The target is an AsnC family transcriptional regulator from Gammaproteobacteria.

Target sequence: MSLTAFVMIKTQNHSHDWYKHFVSQVNSMPEVMTFFRTTGEYDYLLQVVVSDMKGYDSFYKKLVSSVSGLSDVTSSFSMEEIKYTTQLPLPS

Starting minibinder sequence: GKVTKKDVIKAVKSGKYSADELFDAVSDFLDNLLEESGSGEMEKLYLKNELQVLKFAVKVIKFDGESDDEKEKRKLRKEYREFILDILKQFNN

A model of the two together, with the target as the first chain:
């Protein structure tokens, strides 16, 4: 069984050096399947896949310890994958 | 054996366990409920509560390691333990 989490991250630090370190650290984490910089309330969105909650616990601790300045880390678990596709929508 | 709600309450009230050890106990209990669940709403509840306890546990662990204020450390540990007990009230044995 696998567990998918969507992790929204808000940062207090908007410097270029922080950004480079953060991206480098998160890109090194094999649990992270997708990684977006977003508009709105939060600054980043991660899709994280782990085998179970113990795996998520380890990932969360690793994330928070690897990077300073995170003001909010909010997680939502996928309860059901209703649709998944890599096909781009075709023009009408 | 499976960790029960009673096991977690006993561990919390004993005062013997670290924040991480208490999180592990809560996590084991909720994971057992999650494995037994046939309902998406109950699974959502168990996962939500585990995330809340994890977030609080990490806050306690970091504060314990970074602060010299022993009174505030004890206060935060107490708040964490009370939080766990409140979480557990949501579940029948």
């Amino acid at each position: 069984m696998s567990l998918t989490a969507f992790v929204m991250i808000k940062t207090q630090n908007h410097s270029h050096d922080w950004y480079k370190h953060f991206v480098s650290q998160v890109n090194s984490m094999p649990e992270v399947m997708t990684f977006f910089r977003t508009t709105g309330e939060y600054d980043y969105l991660l899709q994280v896949v782990v085998s179970d909650m113990k795996g998520y616990d380890s990932f969360y601790k690793k994330l928070v310890s690897s990077v300073s300045g995170l003001s909010d880390v909010t997680s939502s678990f996928s309860m059901e994958e209703i649709k998944y596709t890599t096909q781009l929508p075709l023009p009408s | 054996g499976k960790v029960t709600k009673k096991d977690v309450i006993k561990a919390v009230k004993s005062g013997k366990y670290s924040a991480d050890e208490l999180f592990d106990a809560v996590s084991d209990f909720l994971d057992n409920l999650l494995e037994e669940s046939g309902s998406g709403e109950m699974e959502k509840l168990y996962l939500k509560n585990e995330l809340q306890v994890l977030k609080f546990a990490v806050k306690v662990i970091k504060f314990d390691g970074e602060s010299d204020d022993e009174k505030e450390k004890r206060k935060l540990r107490k708040e964490y333990r009370e939080f766990i007990l409140d979480i557990l009230k949501q579940f029948n044995n």

All structures and binding outcomes here come from computed models of the complex, not from measurements.

## Round 1: positions 28 and 51

What happens when the binder takes D28→P and L51→N together?

Predicted binding is much weaker, and the variant cannot be placed reliably on the target. In the starting design, D28 on helix 2 forms a salt bridge with target K54, while L51 on helix 3 lies against target M53, Y56, S75 and F77. Proline tends to disrupt helices and asparagine suits a largely nonpolar patch poorly, so either mutation could be responsible.

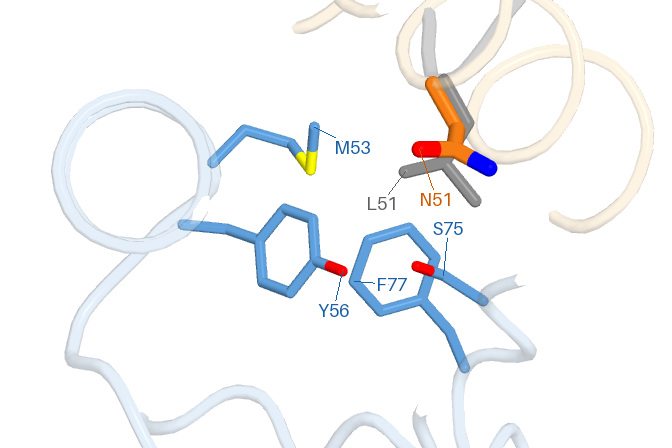
L51→N is overlaid on the earlier pose, with the old side chain gray, the new one orange and target M53, Y56, S75 and F77 blue. These views use one predicted model apiece and draw its polar contacts as dashes; the text follows the consensus of the predictions, so the two can differ.

## Round 2: positions 44 and 55

How does helix 3 of the binder respond to K44→W and K55→W?

The pair is predicted to impair binding severely. In the parent sequence, K44 rests on target M79 and K55 pairs with target D72, but the variant has no dependable pose from which to read new contacts. Two bulky rings may be hard to fit where flexible lysines sit, though their effects cannot be separated.

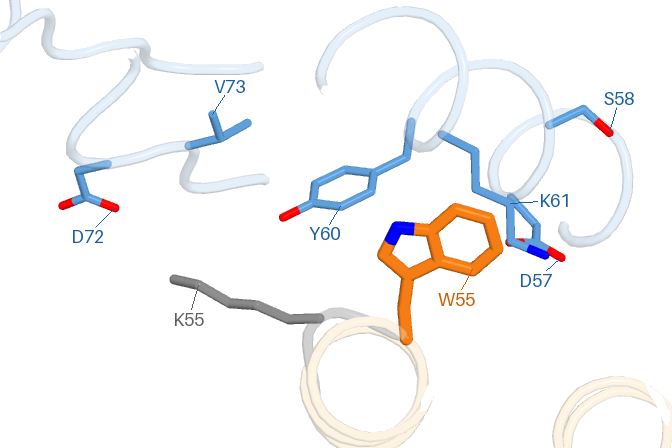
K55→W is overlaid on the earlier pose near target D57, Y60, K61 and D72.

## Round 3: position 27

What does S27→A do on the binder's helix 2?

Predicted binding is improved, and the mutation enters the parent sequence. The serine's hydrogen bond to target K54 gives way to a glancing contact between alanine and target D57. Elsewhere, binder D24 gains a salt bridge with target K61, while binder E43 and K62 lose their contacts with target M79 and V64, respectively. These exchanges do not clearly explain the gain, although alanine's preference for helices may contribute.

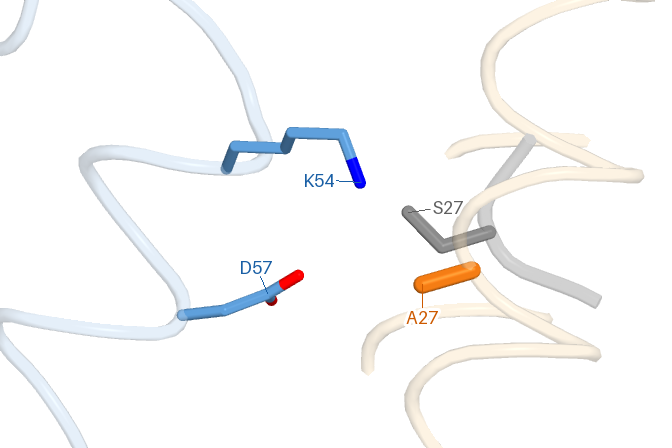
S27→A is shown beside target K54 and D57.

## Round 4: position 50

What follows from reversing a charge on the binder's helix 3 with E50→R?

Predicted binding is much stronger, so R50 is carried forward with A27. Both side chains lie against target M53, but glutamate puts a negative charge near target D57, whereas arginine forms a salt bridge with it. Turning that repulsion into attraction probably explains the gain. It appears to outweigh the arginine's closeness to positively charged target K54, along with the contacts lost from binder F23 and D24 to target K61 and from binder L47 to target M79.

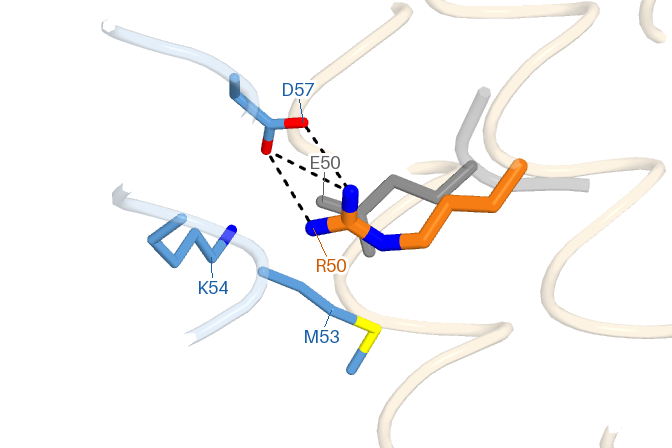
E50→R is shown with target M53, K54 and D57.

## Round 5: leucine at 55

How does the binder fare with K55→L?

Predicted binding is greatly reduced. The lysine forms a salt bridge with target D72 and a hydrogen bond to target T74, while the leucine has no lasting contact and the binder adopts a different pose. A branched, nonpolar side chain may be a poor match for these polar residues on the target's strand.

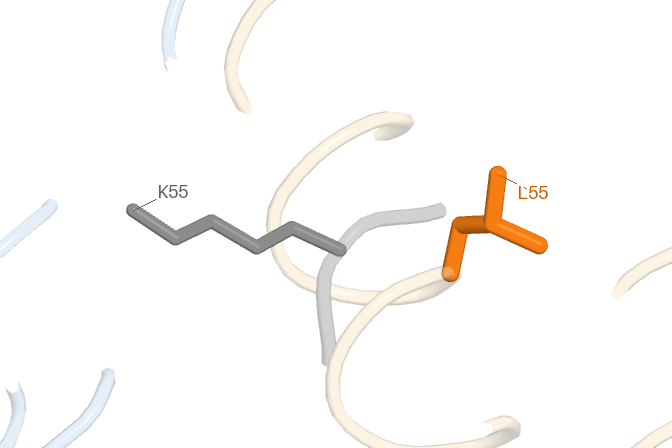
K55→L is shown with the old binder overlaid on the new pose and no target residue near enough to draw.

## Round 6: isoleucine at 55

What about K55→I at the same binder position?

This mutation is also predicted to impair binding sharply. The links to target D72 and T74 disappear, isoleucine finds no stable partner, and the binder again sits differently. Moving the branch closer to the backbone does not help, which suggests that nonpolar bulk is unwelcome here. Neither round separates the cost of adding that bulk from the cost of removing lysine.

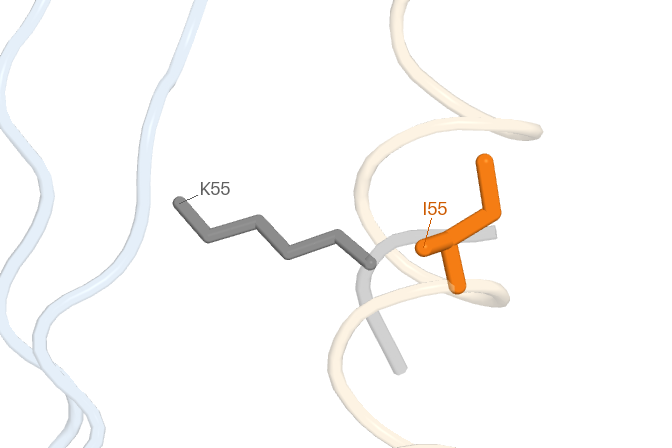
K55→I is shown with the old binder overlaid on the new pose and no target residue within drawing range.

## Round 7: position 23

Does F23→R on the binder's helix 2 change predicted binding?

It is essentially unchanged, and the parent sequence keeps F23. Phenylalanine rests against target D57, while arginine forms a salt bridge with that residue but also approaches the positive charge of target K61. Packing is redistributed too: binder Y46 gains contact with target M53, for example, while binder L51 loses target Y56. The gains and losses may simply cancel.

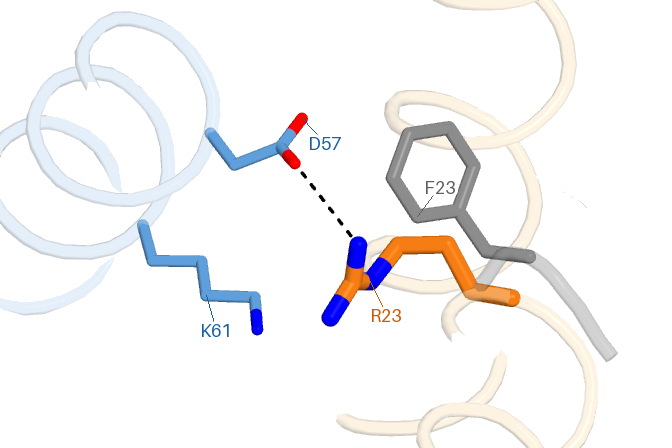
F23→R is shown with target D57 and K61.

## Round 8: position 43

What is the effect of shortening an acidic binder side chain with E43→D?

Predicted binding is far weaker. In the model of the current parent sequence, E43 on helix 3 lies against target M79. Aspartate makes no consistent contact, and the binder takes up another pose. Since the charge is the same, the likely difference is reach, with glutamate's extra methylene group helping it meet the methionine.

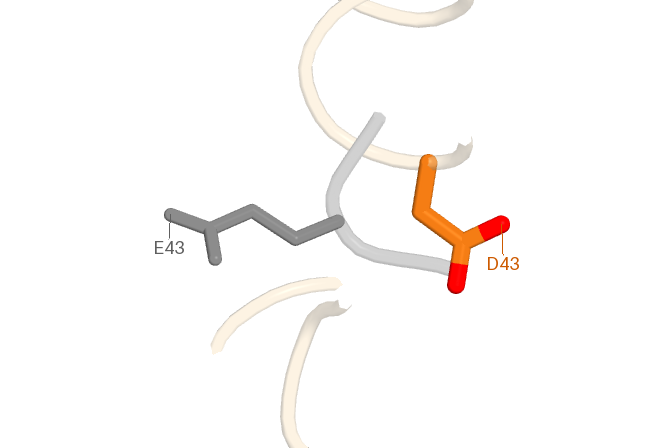
E43→D is shown with the old binder overlaid on the new pose and no target residue close enough to include.

## Round 9: tyrosine at 50

How does the binder respond to the aromatic mutation R50→Y?

Predicted binding is reduced. Arginine touches target M53 and pairs with target D57, whereas tyrosine, in a changed pose, lies against target D57 and K61 and hydrogen-bonds to the latter. The neutral ring finds partners, but they apparently do not make up for the lost charge pair.

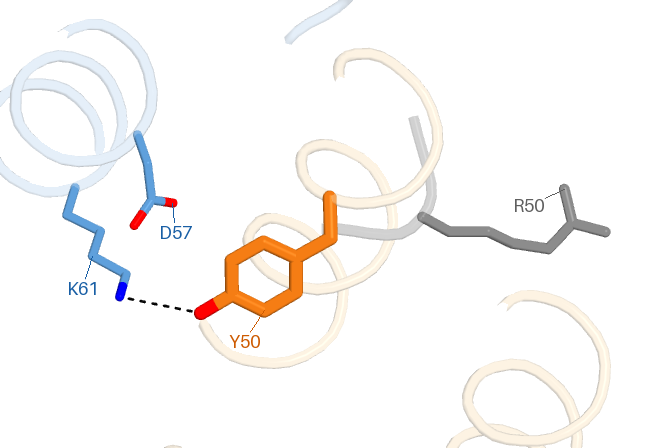
R50→Y is shown near target D57 and K61, with the old binder overlaid on the new pose.

## Round 10: asparagine at 50

And what does the binder mutation R50→N do?

It is predicted to impair binding greatly. The pose changes and asparagine only grazes target D57, without arginine's salt bridge or its contact with target M53. Taken together, glutamate, tyrosine and asparagine suggest that this position benefits from having both length and positive charge.

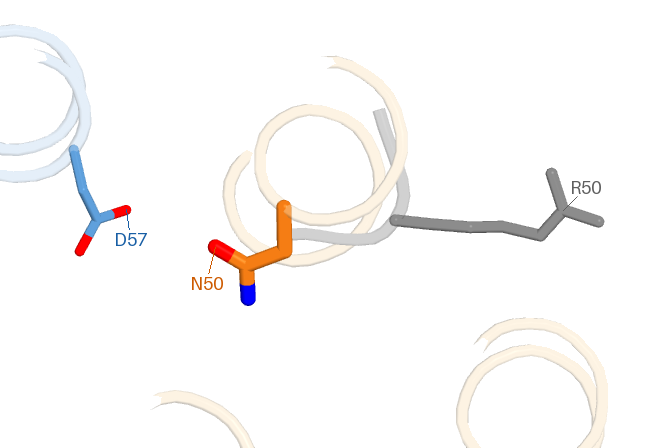
R50→N is shown near target D57, with the old binder overlaid on the new pose.

## Round 11: positions 24 and 44

What comes of combining D24→Q and K44→W in the binder?

Predicted binding is much weaker. On helix 2, glutamine turns the aspartate's faint contact with target K54 into a hydrogen bond. On helix 3, tryptophan only brushes target M79, which the lysine packs against. Binder L47 gains contact with that methionine, and binder K62 hydrogen-bonds to the backbone of target V64, yet these additions do not compensate. K44→W has now appeared in two unfavorable pairs, which makes it a suspect without isolating its effect.

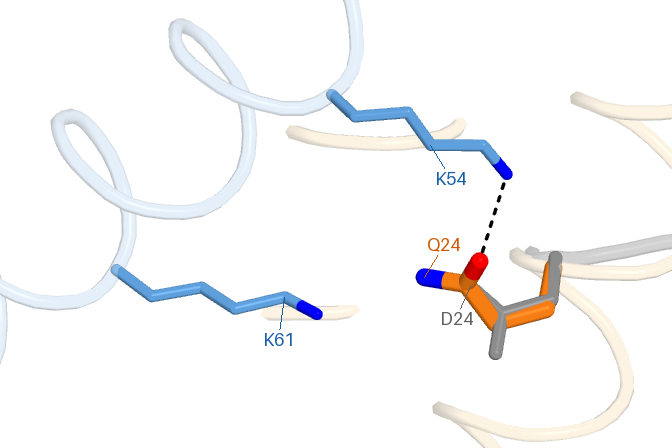
D24→Q is shown with target K54 and K61.

## Round 12: position 54

How does L54→H on the binder's helix 3 affect the complex?

Binding is predicted to be weaker. Leucine nestles against Y56, D57 and Y60 on the target's helix, and histidine keeps the latter two but loses Y56. Binder V58 also loses target V64, although binder K62 gains a hydrogen bond to that residue's backbone. A flat, more polar ring probably fits this aromatic surface less well than leucine does.

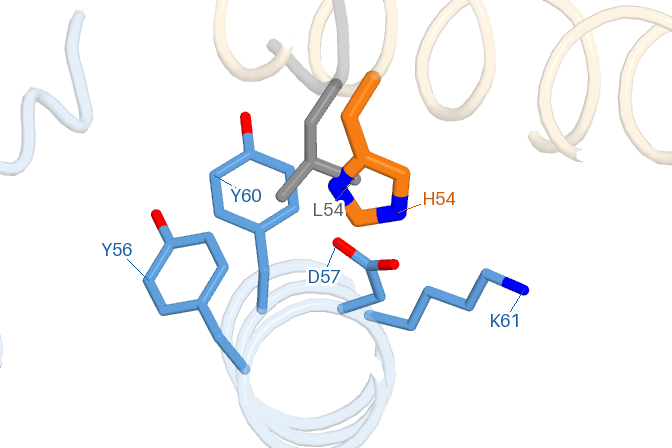
L54→H is shown among target Y56, D57, Y60 and K61.

## Round 13: positions 20 and 55

What happens to the binder with D20→A and K55→S?

Predicted binding is sharply reduced. D20 on helix 2 forms a salt bridge with target K61, while alanine has no persistent contact. At position 55, serine trades the lysine's links to target D72 and T74 for a hydrogen bond to target Y60. Binder K62 also gains a hydrogen bond to the backbone of target V64. Removing charge pairs from both helices at once may be the cause, but neither mutation can be blamed alone.

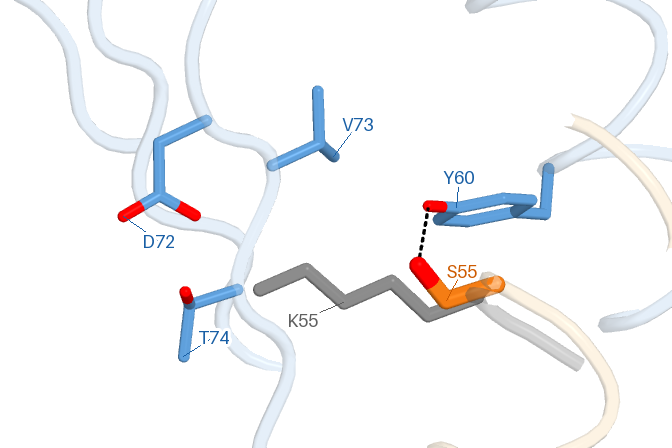
K55→S is shown with target Y60, D72, V73 and T74.

## Round 14: position 31

What does the larger side chain of D31→W do on the binder's helix 2?

The mutation is predicted to impair binding. Aspartate lightly touches target M53 and K54, but tryptophan, for all its size, settles against nothing on the target. The pose shifts, separating binder K44 from target M79 and binder L51 from target S75. The ring may be disturbing how the binder sits without adding useful packing of its own.

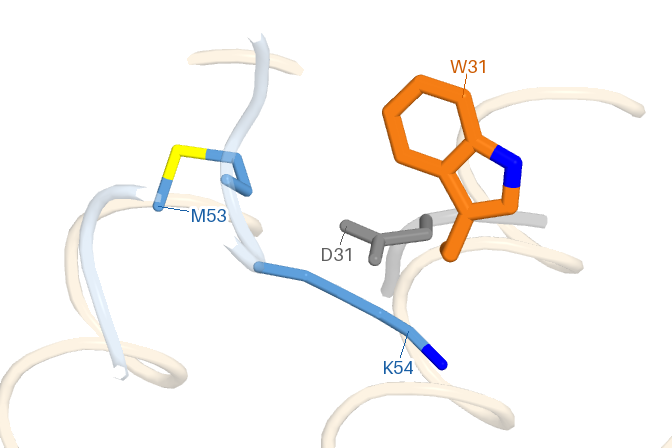
D31→W is shown near target M53 and K54.

## Round 15: position 51

How does the binder mutation L51→F compare with the parent sequence?

Predicted binding is about the same, so L51 stays. Leucine contacts target Y56, S75 and F77. Phenylalanine keeps the first two and reaches target Y60 and T74 in place of F77. This patch between the target's helix and strand seems to accept either hydrophobic side chain, with no evident reward for the larger one.

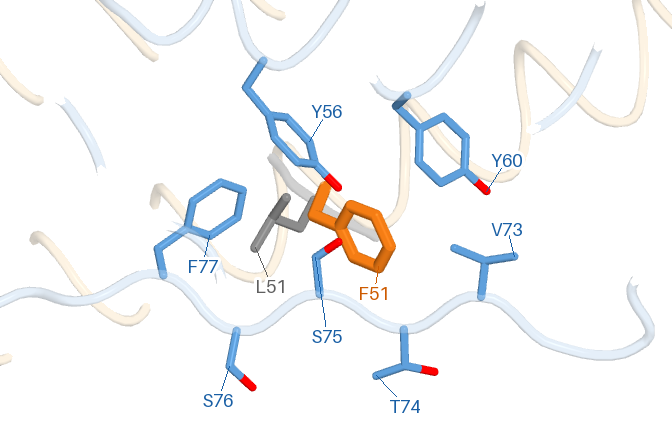
L51→F is shown with target Y56, Y60, T74, S75 and F77.

## Round 16: positions 34 and 58

What is the result of trimming two binder side chains with L34→V and V58→A?

Predicted binding is stronger, and both mutations join the parent sequence. Position 34 on helix 2 has no regular contact with the target before or after, and A58 on helix 3 meets target Y60 and V64 just as valine does. The new packing appears elsewhere, from binder D31 to target M53, binder L54 to target K61 and binder K55 to target Y60. Smaller side chains may let the helices settle closer to the target, but the credit belongs to the pair.

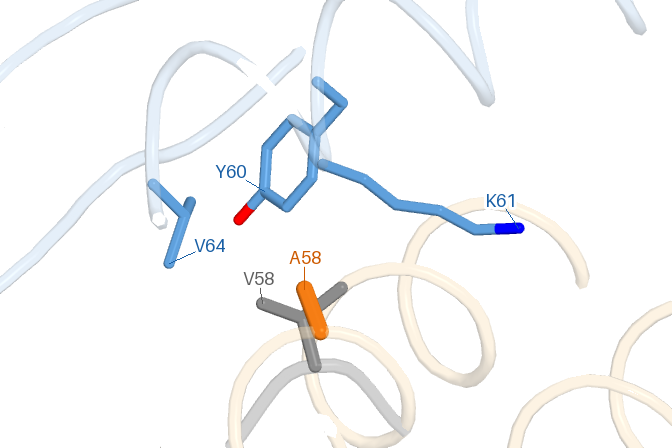
V58→A is shown with target Y60, K61 and V64.

## Round 17: positions 28 and 54

How do D28→F and L54→I affect the binder?

Together they reduce predicted binding. D28 has only a marginal contact with target K54, and phenylalanine makes no lasting one. Isoleucine keeps the leucine's contacts with target Y60 and K61 but loses Y56 and D57, and binder D31 parts from target M53. As with histidine, losing target Y56 hints that leucine's shape matters at binder position 54, though D28→F may share the responsibility.

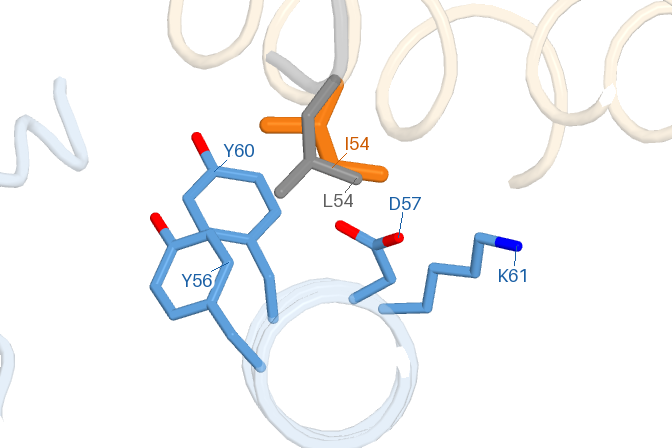
L54→I is shown among target Y56, D57, Y60 and K61.

## Round 18: alanine at 55

What does the binder mutation K55→A do?

Predicted binding is roughly unchanged, and the parent sequence retains K55. Alanine preserves the lysine's contact with target Y60 while giving up the salt bridge to target D72 and the hydrogen bond to target T74. Those polar links therefore seem dispensable, at least with V34 and A58 present. The earlier losses with leucine and isoleucine may reflect their branched bulk, the different parent sequence, or both.

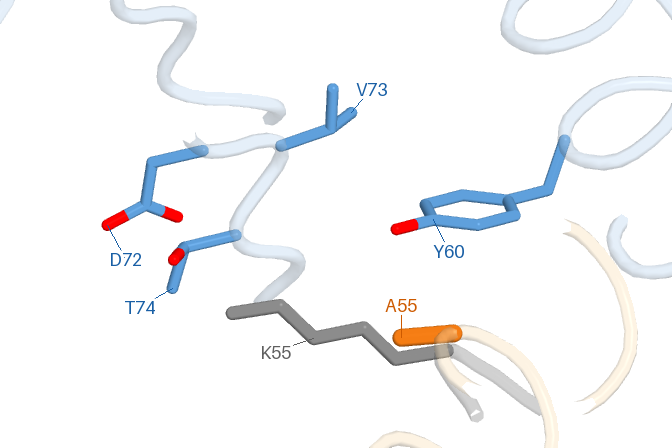
K55→A is shown with target Y60, D72, V73 and T74.

## The design and its interface

Which design ranks highest overall?

It carries S27→A, L34→V, E50→R and V58→A. Its predicted binding is much stronger than that of the starting design, and its interface is modelled with confidence.

Final minibinder sequence: GKVTKKDVIKAVKSGKYSADELFDAVADFLDNLVEESGSGEMEKLYLKNRLQVLKFAAKVIKFDGESDDEKEKRKLRKEYREFILDILKQFNN

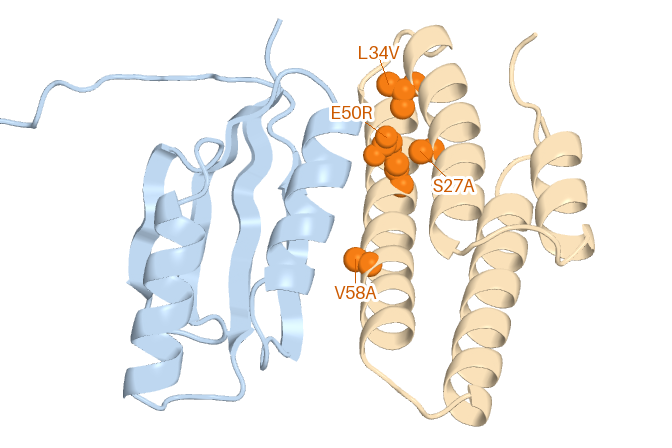
The whole final complex is shown with the target pale blue, the binder pale orange and the side chains that differ from the start as orange spheres.

What does this target want from a binder?

The predictions favor an interface carried mainly by binder helix 3. The clearest preference is for a long, positive side chain at position 50, where arginine lies against target M53 and pairs with target D57. Beside it, the models favor a hydrophobic center, with leucine or phenylalanine at binder position 51 against target Y56 and the neighboring strand, and leucine at binder position 54 across target Y56, D57, Y60 and K61. Small side chains do well around this center, namely alanine at 27 and the combination of alanine at 58 with valine at 34.

At the edges, the highest-ranked model keeps binder E43 and K44 on target M79, binder L47 on target M53 and F77, binder K62 at the backbone of target V64 and V67, and binder D20 paired with target K61. Of these, only E43 is tested alone, and glutamate is strongly preferred to the shorter aspartate. Binder position 55 accepts lysine or alanine in the final design.

The predictions argue against glutamate, tyrosine or asparagine at binder position 50, histidine at 54, leucine or isoleucine at 55, and tryptophan at 31. Proline or phenylalanine at 28, tryptophan at 44 or 55, asparagine at 51 and isoleucine at 54 also call for caution, though they appear only in paired mutations. Overall, the models favor a matched charge at target D57 and close hydrophobic packing over added bulk.